Student: An aspartate sits among arginines and lysines on a helical face of this target, a lysozyme inhibitor LprI-like N-terminal domain-containing protein from unclassified Hydrogenophilales.

The target sequence is: MNKAAFFIVVVMAAAGAHADPCTTQKNTIEINECGRLTLAKKDKELNVAFQRLLKSLSFQEEGDVTDYEKVRFALREAQRNWVKYRDSDCSGKLALAGTATMRGAIYNGCLIEHTEQRTGELNKWAEN

The starting nanobody is: QVQLVESGGGLVQPGGSLRLSCAASGFTIDDYAMSWVRQAPGEGFEWVSSITILGDTHDGDSAKGRFTTSRDDAKNTLYLQMSNLQPEDTGVYYCATSTGLTPNVGIDSWGQGTQVTVSS

Folding the sequences together gives this model.
């Protein structure tokens, strides 16, 4: 009785899009705000992954020949270059959209997708 | 443990200059977006300026043309150079950081602030 109603609600909620809650917004203003907030969340998740990786590279064990200062320096340079890459790539997507009504959603979607991908890359960075 | 300590505030005449410092410990400031925020007596918080991890600065309307945000990575310190100060600039100035790359989104850490008083 209550469990059946609960399961129906859960199934309908679970049938919602896995990747993009912003597709359910009613208008362009709400879509763009949702995109901005989603990007902010993904940006924080990325930087958590980045700082976790840097911390894992911050100590020297006996017998370890790795120059961790060089590793961390290169990783920071890579991250700065990646930000430049993402911003330029997504600026191109924005320009391609011209004056389209959904240009903000295209831009934010581009930024979000790159940011999610980079987070995954950083989580696997030290793996071979 | 993240800590931000502001300094360099004080009493200054209108038209004067101050340089605020924000010493950071527990993290590397060039890995985060950093911001200056102020609060005038009896008012809410006002965004003053921000610096991205790329070193690009973005200024609020009240700061444009008068204040310069910079950082010294070797000293792990953020700076706010203020010039042509006016009584309206009186307030407590805070150094702040978000957990992300984008300024003005989710400020997670604040310093105790430094008082700036511009009095004729």
């Amino acid at each position: 009785m209550n469990k059946a109603a609960f399961f129906i609600v859960v199934v309908m909620a679970a049938a919602g899009a896995h990747a993009d809650p912003c597709t359910t917004q009613k208008n362009t203003i709400e879509i763009n705000e949702c995109g901005r907030l989603t990007l902010a969340k993904k940006d924080k998740e990325l930087n958590v992954a980045f700082q976790r990786l840097l911390k894992s590279l911050s100590f020297q064990e006996e017998g370890d020949v790795t120059d961790y200062e060089k590793v961390r320096f290169a990783l920071r340079e890579a991250q700065r270059n990646w930000v430049k890459y993402r911003d330029s790539d997504c600026s191109g997507k924005l320009a391609l959209a011209g004056t389209a009504t959904m240009r903000g959603a295209i831009y934010n979607g581009c930024l979000i997708e790159h940011t999610e991908q980079r987070t995954g890359e950083l989580n696997k960075w030290a793996e071979n | 443990q993240v800590q931000l300590v502001e300094s360099g505030g004080g009493l200054v005449q209108p038209g004067g200059s101050l340089r605020l410092s924000c010493a950071a410990s527990g993290f590397t400031i060039d890995d985060y977006a950093m911001s200056w925020v102020r609060q005038a007596p009896g008012e809410g918080f006002e965004w003053v300026s921000s610096i991205t991890i790329l070193g690009d600065t973005h200024d609020g309307d009240s700061a444009k043309g008068r204040f310069t945000t910079s950082r010294d990575d070797a000293k792990n310190t953020l700076y706010l150079q203020m010039s042509n100060l006016q009584p309206e600039d009186t307030g407590v100035y805070y150094c702040a950081t978000s957990t992300g790359l984008t300024p003005n989104v989710g400020i997670d850490s604040w310093g105790q602030g430094t008082q700036v008083t511009v009095s004729s």

How does the binder meet that aspartate?

Tutor: That is target Asp43, numbering each chain sequentially rather than by an antibody scheme. It hydrogen-bonds to the backbone of Leu101 and Thr102 in the binder's CDR3 loop. CDR1 meets target Asn47, Gln51 and Arg76, while CDR2 rests on target Arg80, Val83 and Lys84. All structures and outcomes here are model predictions, so experiments could disagree.

Student: With the starting design as the baseline, is p.Thr28His with p.Asp30Leu likely to gain or lose affinity?

Tutor: Likely neither, so the baseline stays. In CDR1, Thr28 hydrogen-bonds to target Arg76, whereas His28 lies against it. Leu30, like Asp30, only grazes target Arg80. Binder Thr99 also loses its backbone hydrogen bond to target Asn47, with no evident net cost.

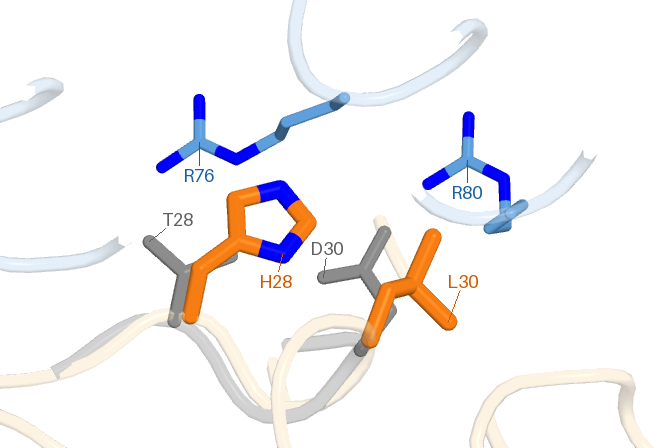
The swaps p.Thr28His and p.Asp30Leu, with old side chains gray, new ones orange, and target Arg76 and Arg80 blue. Only one of the repeated predictions is pictured each time, with dashes for its possible hydrogen bonds; the text counts only contacts that most of the models share.

Student: What is the impact of p.Tyr32Met on binding strength?

Tutor: Predicted binding strength decreases, and Tyr32 stays. This CDR1 ring rests against target Gln51, and a flexible methionine may replace its flat surface poorly. That is an inference, since the variant has no reliable pose.

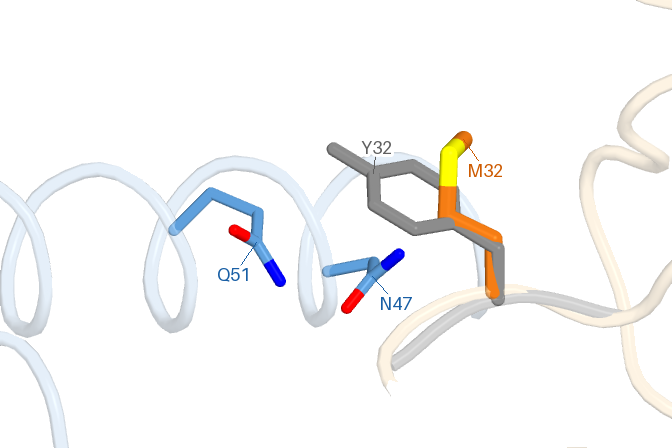
The swap p.Tyr32Met laid onto the baseline pose, with target Asn47 and Gln51.

Student: Does p.Asp31His undermine what the baseline does well?

Tutor: Yes, it is predicted to, so it is dropped. Asp31 in CDR1 forms a salt bridge with target Arg76, a hydrogen bond to Gln51 and a backbone hydrogen bond to Asn47. The histidine design cannot be placed confidently. It plausibly gives up the charge pairing without supplying enough in return.

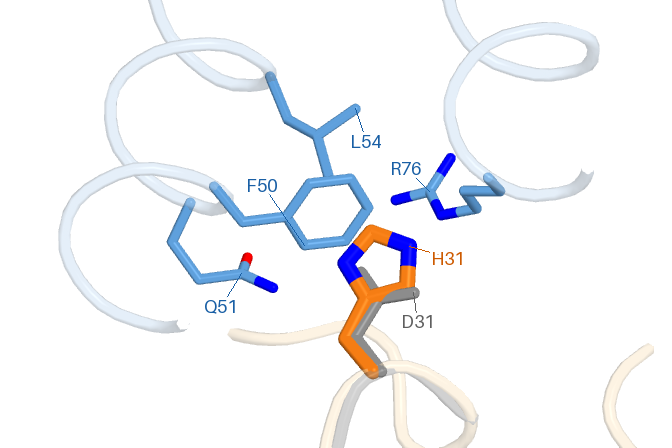
The swap p.Asp31His laid onto the baseline pose, with target Phe50, Gln51, Leu54 and Arg76.

Student: Should I worry that p.Leu54Gly with p.Thr102Ser might wreck binding?

Tutor: Yes, binding is predicted to worsen, and neither swap is kept. Binder Leu54 in CDR2 lies across target Arg80, Val83 and Lys84, and glycine has no side chain to cover them. Serine removes a methyl group from binder Thr102, beside target Asp43. No dependable pose emerges, and this design alone cannot separate the two effects.

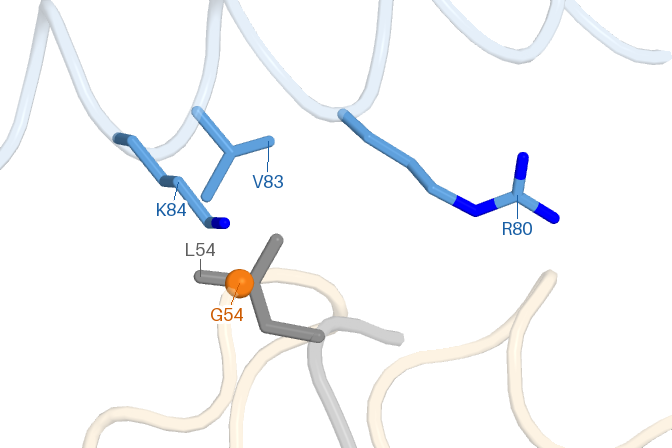
The swap p.Leu54Gly, with target Arg80, Val83 and Lys84.

Student: Is p.Thr102Ser alone likely to gain or lose affinity?

Tutor: Affinity is expected to hold, leaving the baseline unchanged. Ser102 makes no steady contact, so its backbone hydrogen bond to target Asp43 goes, as does binder Thr99's to target Asn47. Since that is tolerated, losing the leucine probably explains the previous result.

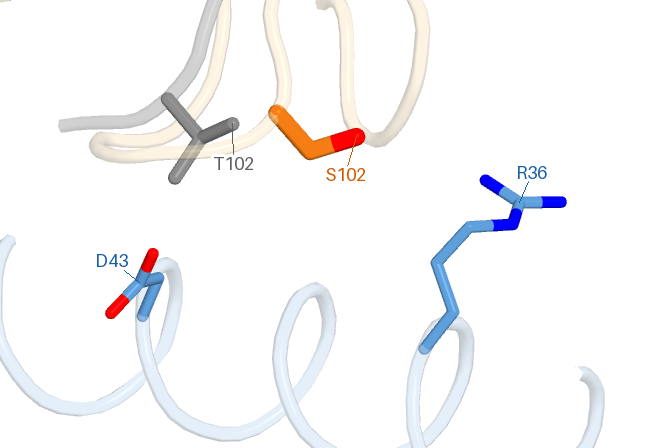
The swap p.Thr102Ser, with target Arg36 and Asp43.

Student: How does p.Asp30Glu affect binding strength?

Tutor: Predicted binding strength increases, and this becomes the baseline. Asp30 only brushes target Arg80, but Glu30 leans on target Arg76 and forms salt bridges with both arginines. An extra methylene seems to bring the same charge within reach. The pose shifts, and binder Thr102 loses its backbone hydrogen bond to target Asp43.

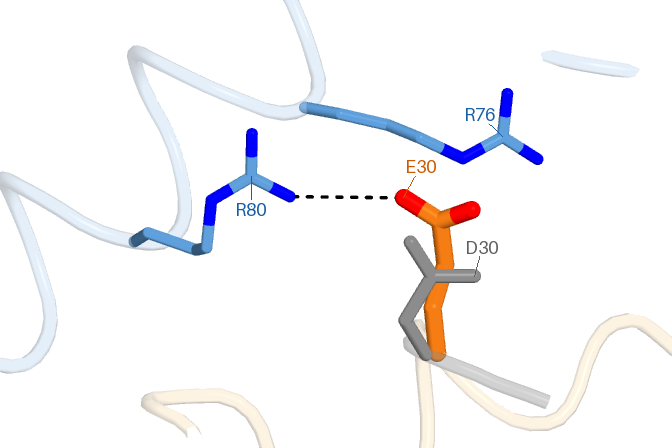
The swap p.Asp30Glu, with target Arg76 and Arg80.

Student: Does p.Thr102Arg undermine this baseline?

Tutor: Yes, predicted binding weakens, so threonine stays. Thr102 now hardly reaches target Asp43, and although arginine could in principle pair with that acid, the design has no trustworthy pose. A long, positive side chain may be awkward near target Arg86.

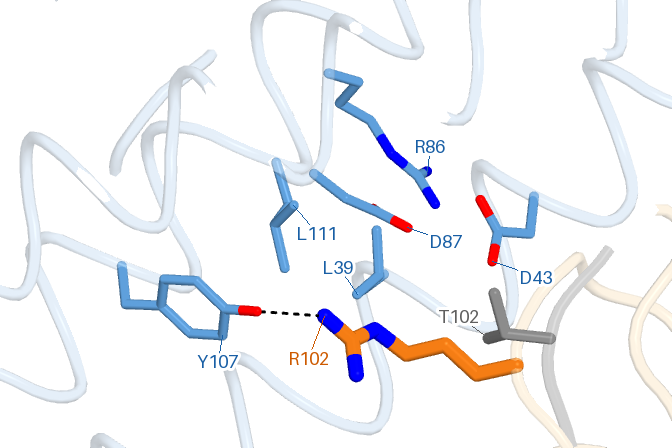
The swap p.Thr102Arg, with target residues including Leu39, Asp43, Arg86 and Asp87.

Student: Should I worry about binding with p.Thr99Tyr?

Tutor: No, it is predicted to improve, and Tyr99 joins Glu30 in the baseline. Thr99 in CDR3 rests against target Lys44, whereas Tyr99 makes a backbone hydrogen bond to target Asn47. As the pose shifts, binder Leu101, Asn104 and Val105 gain packing against target Leu46, Ala40 and Leu37, respectively. The benefit may come from reseating the loop more than from the ring's own contacts.

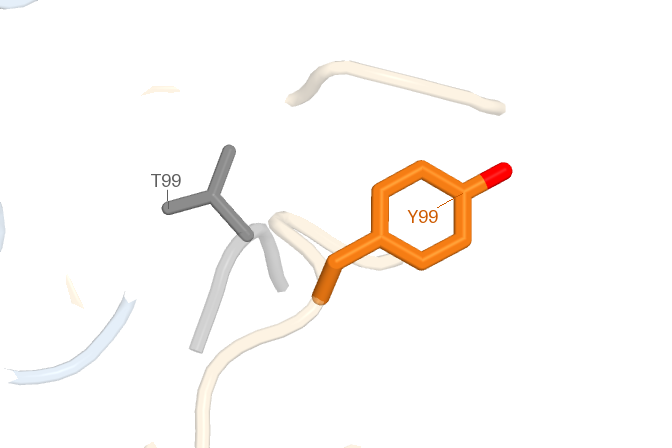
The swap p.Thr99Tyr, with the old binder laid onto the new pose.

Student: Is p.Tyr32Glu likely to gain or lose affinity?

Tutor: It is predicted to lose a great deal, and is discarded. Binder Tyr32 lies against target Asn47 and Gln51, while Glu32 pairs with target Lys84 in a different pose. That salt bridge apparently cannot repay the lost arrangement. Together with the methionine result, this suggests that the ring matters.

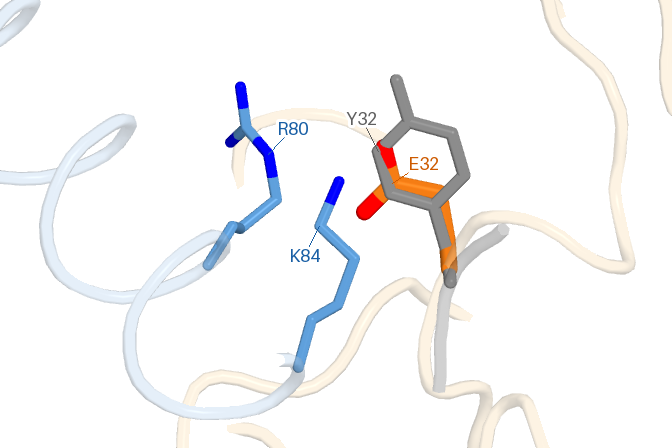
The swap p.Tyr32Glu, with the old binder laid onto the new pose beside target Arg80 and Lys84.

Student: What does p.Thr102His do to binding strength?

Tutor: Computed binding strength is about the same, so the baseline stands. Thr102 has its backbone hydrogen bond to target Asp43 again, and His102 keeps it, as a main-chain contact can. Binder Ile53 gains contact with target Arg80, while binder Val105 leaves target Leu37.

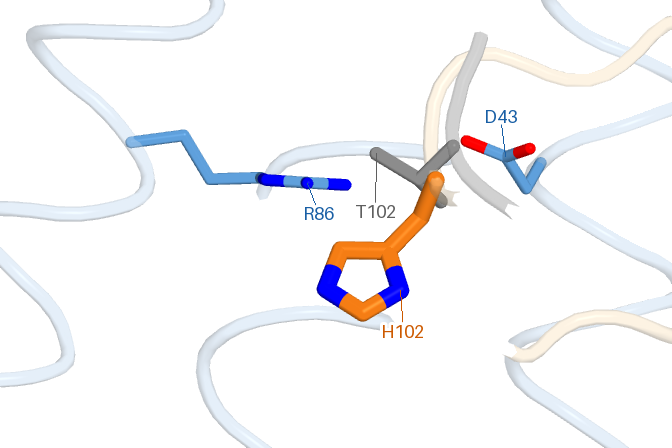
The swap p.Thr102His, with target Asp43 and Arg86.

Student: Does p.Asp31Trp with p.Leu101Phe undermine the baseline?

Tutor: No, the pair is predicted to build on it, and both swaps are carried forward. Trp31 trades the aspartate's hydrogen bonds and salt bridge for packing against target Phe50, Arg76 and Arg80. Phe101 keeps the leucine's backbone bond to target Asp43 and its contacts with Leu46 and Asn47, while also reaching Phe50, Gln79 and Val83. Broad rings plausibly suit this partly hydrophobic patch, though neither swap can be credited alone.

In the shifted pose, binder Glu30 regains a salt bridge to target Arg76, Thr102 hydrogen-bonds to target Arg86, and Val105 makes a backbone hydrogen bond to target Arg36. Binder Tyr32, Leu54 and Tyr99 lose their respective contacts with target Gln51, Val83 and Asn47.

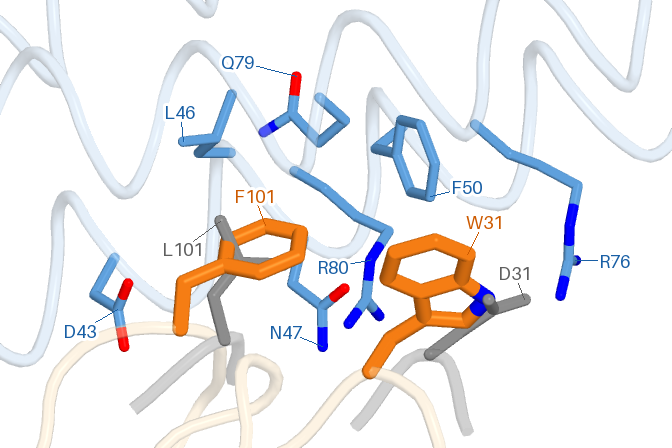
The swaps p.Asp31Trp and p.Leu101Phe, with target Asp43, Leu46, Asn47, Phe50, Arg76, Gln79 and Arg80.

Student: Should I worry about p.Thr102His with p.Pro103Phe?

Tutor: Yes, predicted binding is far worse, so both are dropped. Thr102 now hydrogen-bonds through its side chain to target Asp43 and Arg86. His102 loses those bonds, although it keeps the backbone bond and touches target Leu39 and Leu111. Neither residue at binder position 103 makes steady contact, but proline may shape the loop. Histidine is tolerated in the earlier baseline, so the cause could be its new surroundings, the missing proline, or both.

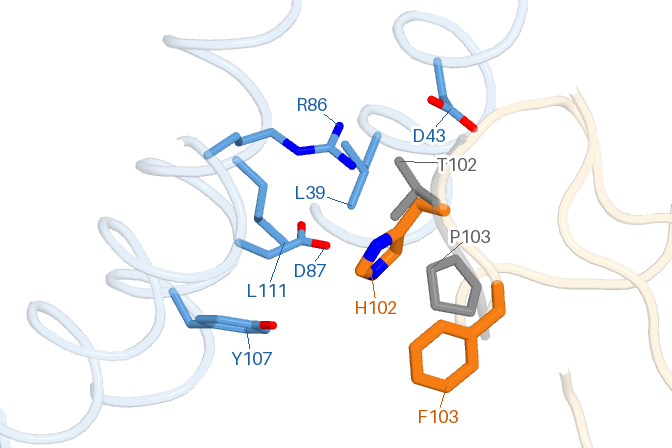
The swaps p.Thr102His and p.Pro103Phe, with target residues including Leu39, Asp43, Arg86 and Leu111.

Student: Is p.Gly100Glu likely to gain or lose affinity?

Tutor: A large loss is predicted, and glycine stays. Gly100 in CDR3 makes a backbone hydrogen bond to target Asp43. The variant has no reliable pose, but glutamate might crowd the loop, restrict its backbone or repel that aspartate.

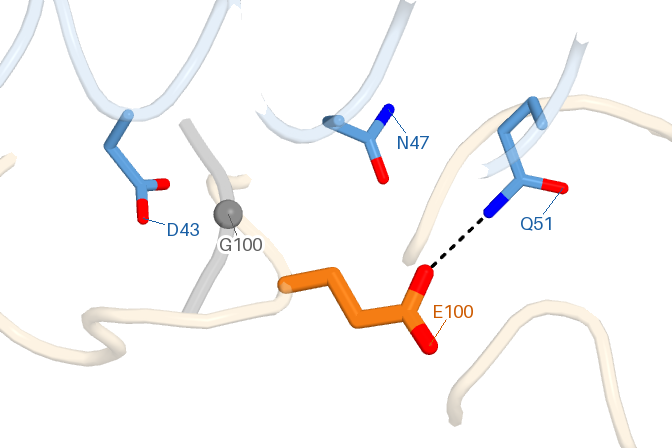
The swap p.Gly100Glu, with target Asp43, Asn47 and Gln51.

Student: What is the impact of p.Gly106Glu?

Tutor: Modelled binding strength decreases, so the baseline holds. Gly106 in CDR3 only skims target Arg36, whereas Glu106 forms a salt bridge with it and touches target Ala40. The pose shifts, and binder Trp31 gains contact with target Gln79. These added contacts do not explain the decline.

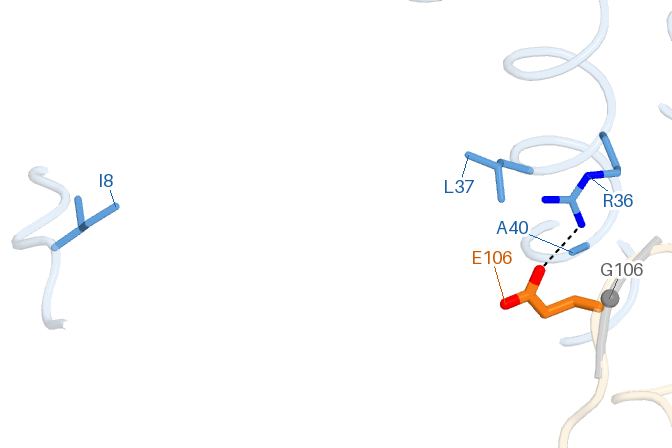
The swap p.Gly106Glu, with target Ile8, Arg36, Leu37 and Ala40.

Student: Does p.Thr102Pro with p.Asn104Asp undermine the baseline?

Tutor: Yes, severely in the prediction, and neither is kept. Proline lacks the backbone NH and hydroxyl that threonine can offer target Asp43 and Arg86. Binder Asn104 scarcely meets target Arg36, so proline is the likelier cause, but paired swaps without a confident pose cannot establish that.

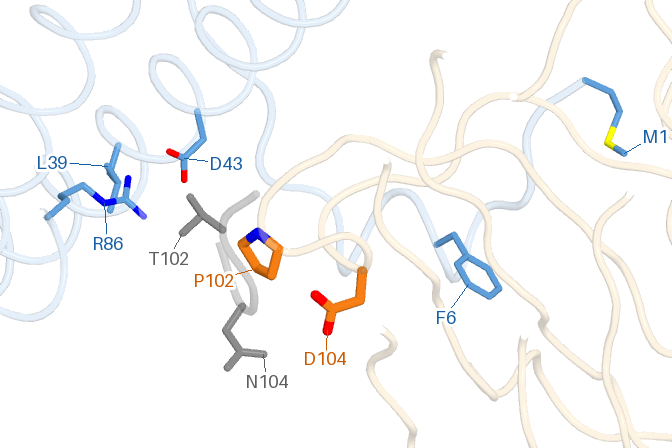
The swaps p.Thr102Pro and p.Asn104Asp, with target residues including Leu39, Asp43 and Arg86.

Student: Which design is best overall?

Tutor: The one carrying p.Asp30Glu, p.Asp31Trp, p.Thr99Tyr and p.Leu101Phe. It is predicted to bind far better than the start, with a confidently modelled interface.

Its sequence is: QVQLVESGGGLVQPGGSLRLSCAASGFTIEWYAMSWVRQAPGEGFEWVSSITILGDTHDGDSAKGRFTTSRDDAKNTLYLQMSNLQPEDTGVYYCATSYGFTPNVGIDSWGQGTQVTVSS

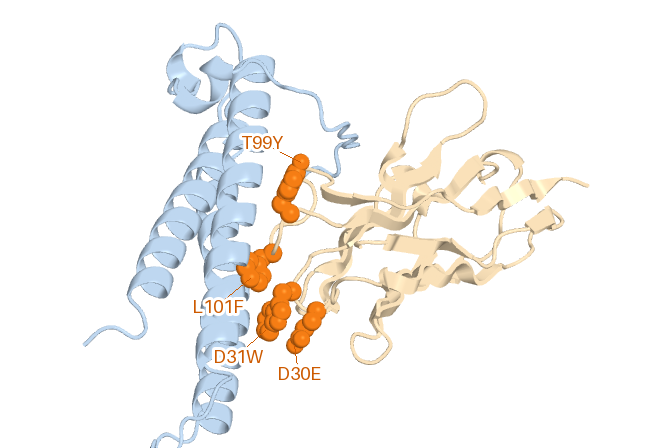
The final complex, with the target pale blue, the binder pale orange and the changed side chains as orange spheres.

Student: What does this target want from a binder?

Tutor: The predictions favor an acid at binder position 30 long enough to reach target Arg76, and aromatic rings together at 31 and 101 around target Phe50. They also favor tyrosines at binder positions 32 and 99, the latter ending up against target Ala40 and Lys44, and a leucine at 54 lying along target Arg80 and Lys84.

Target Asp43 anchors the backbone of binder residues 100 to 102, with glycine favored at 100 and threonine at 102 bridging target Asp43 and Arg86. The predictions argue against stripping the side chain from binder position 54, putting arginine or probably proline at 102, or adding glutamate at 32, 100 or 106, even where it finds a salt bridge.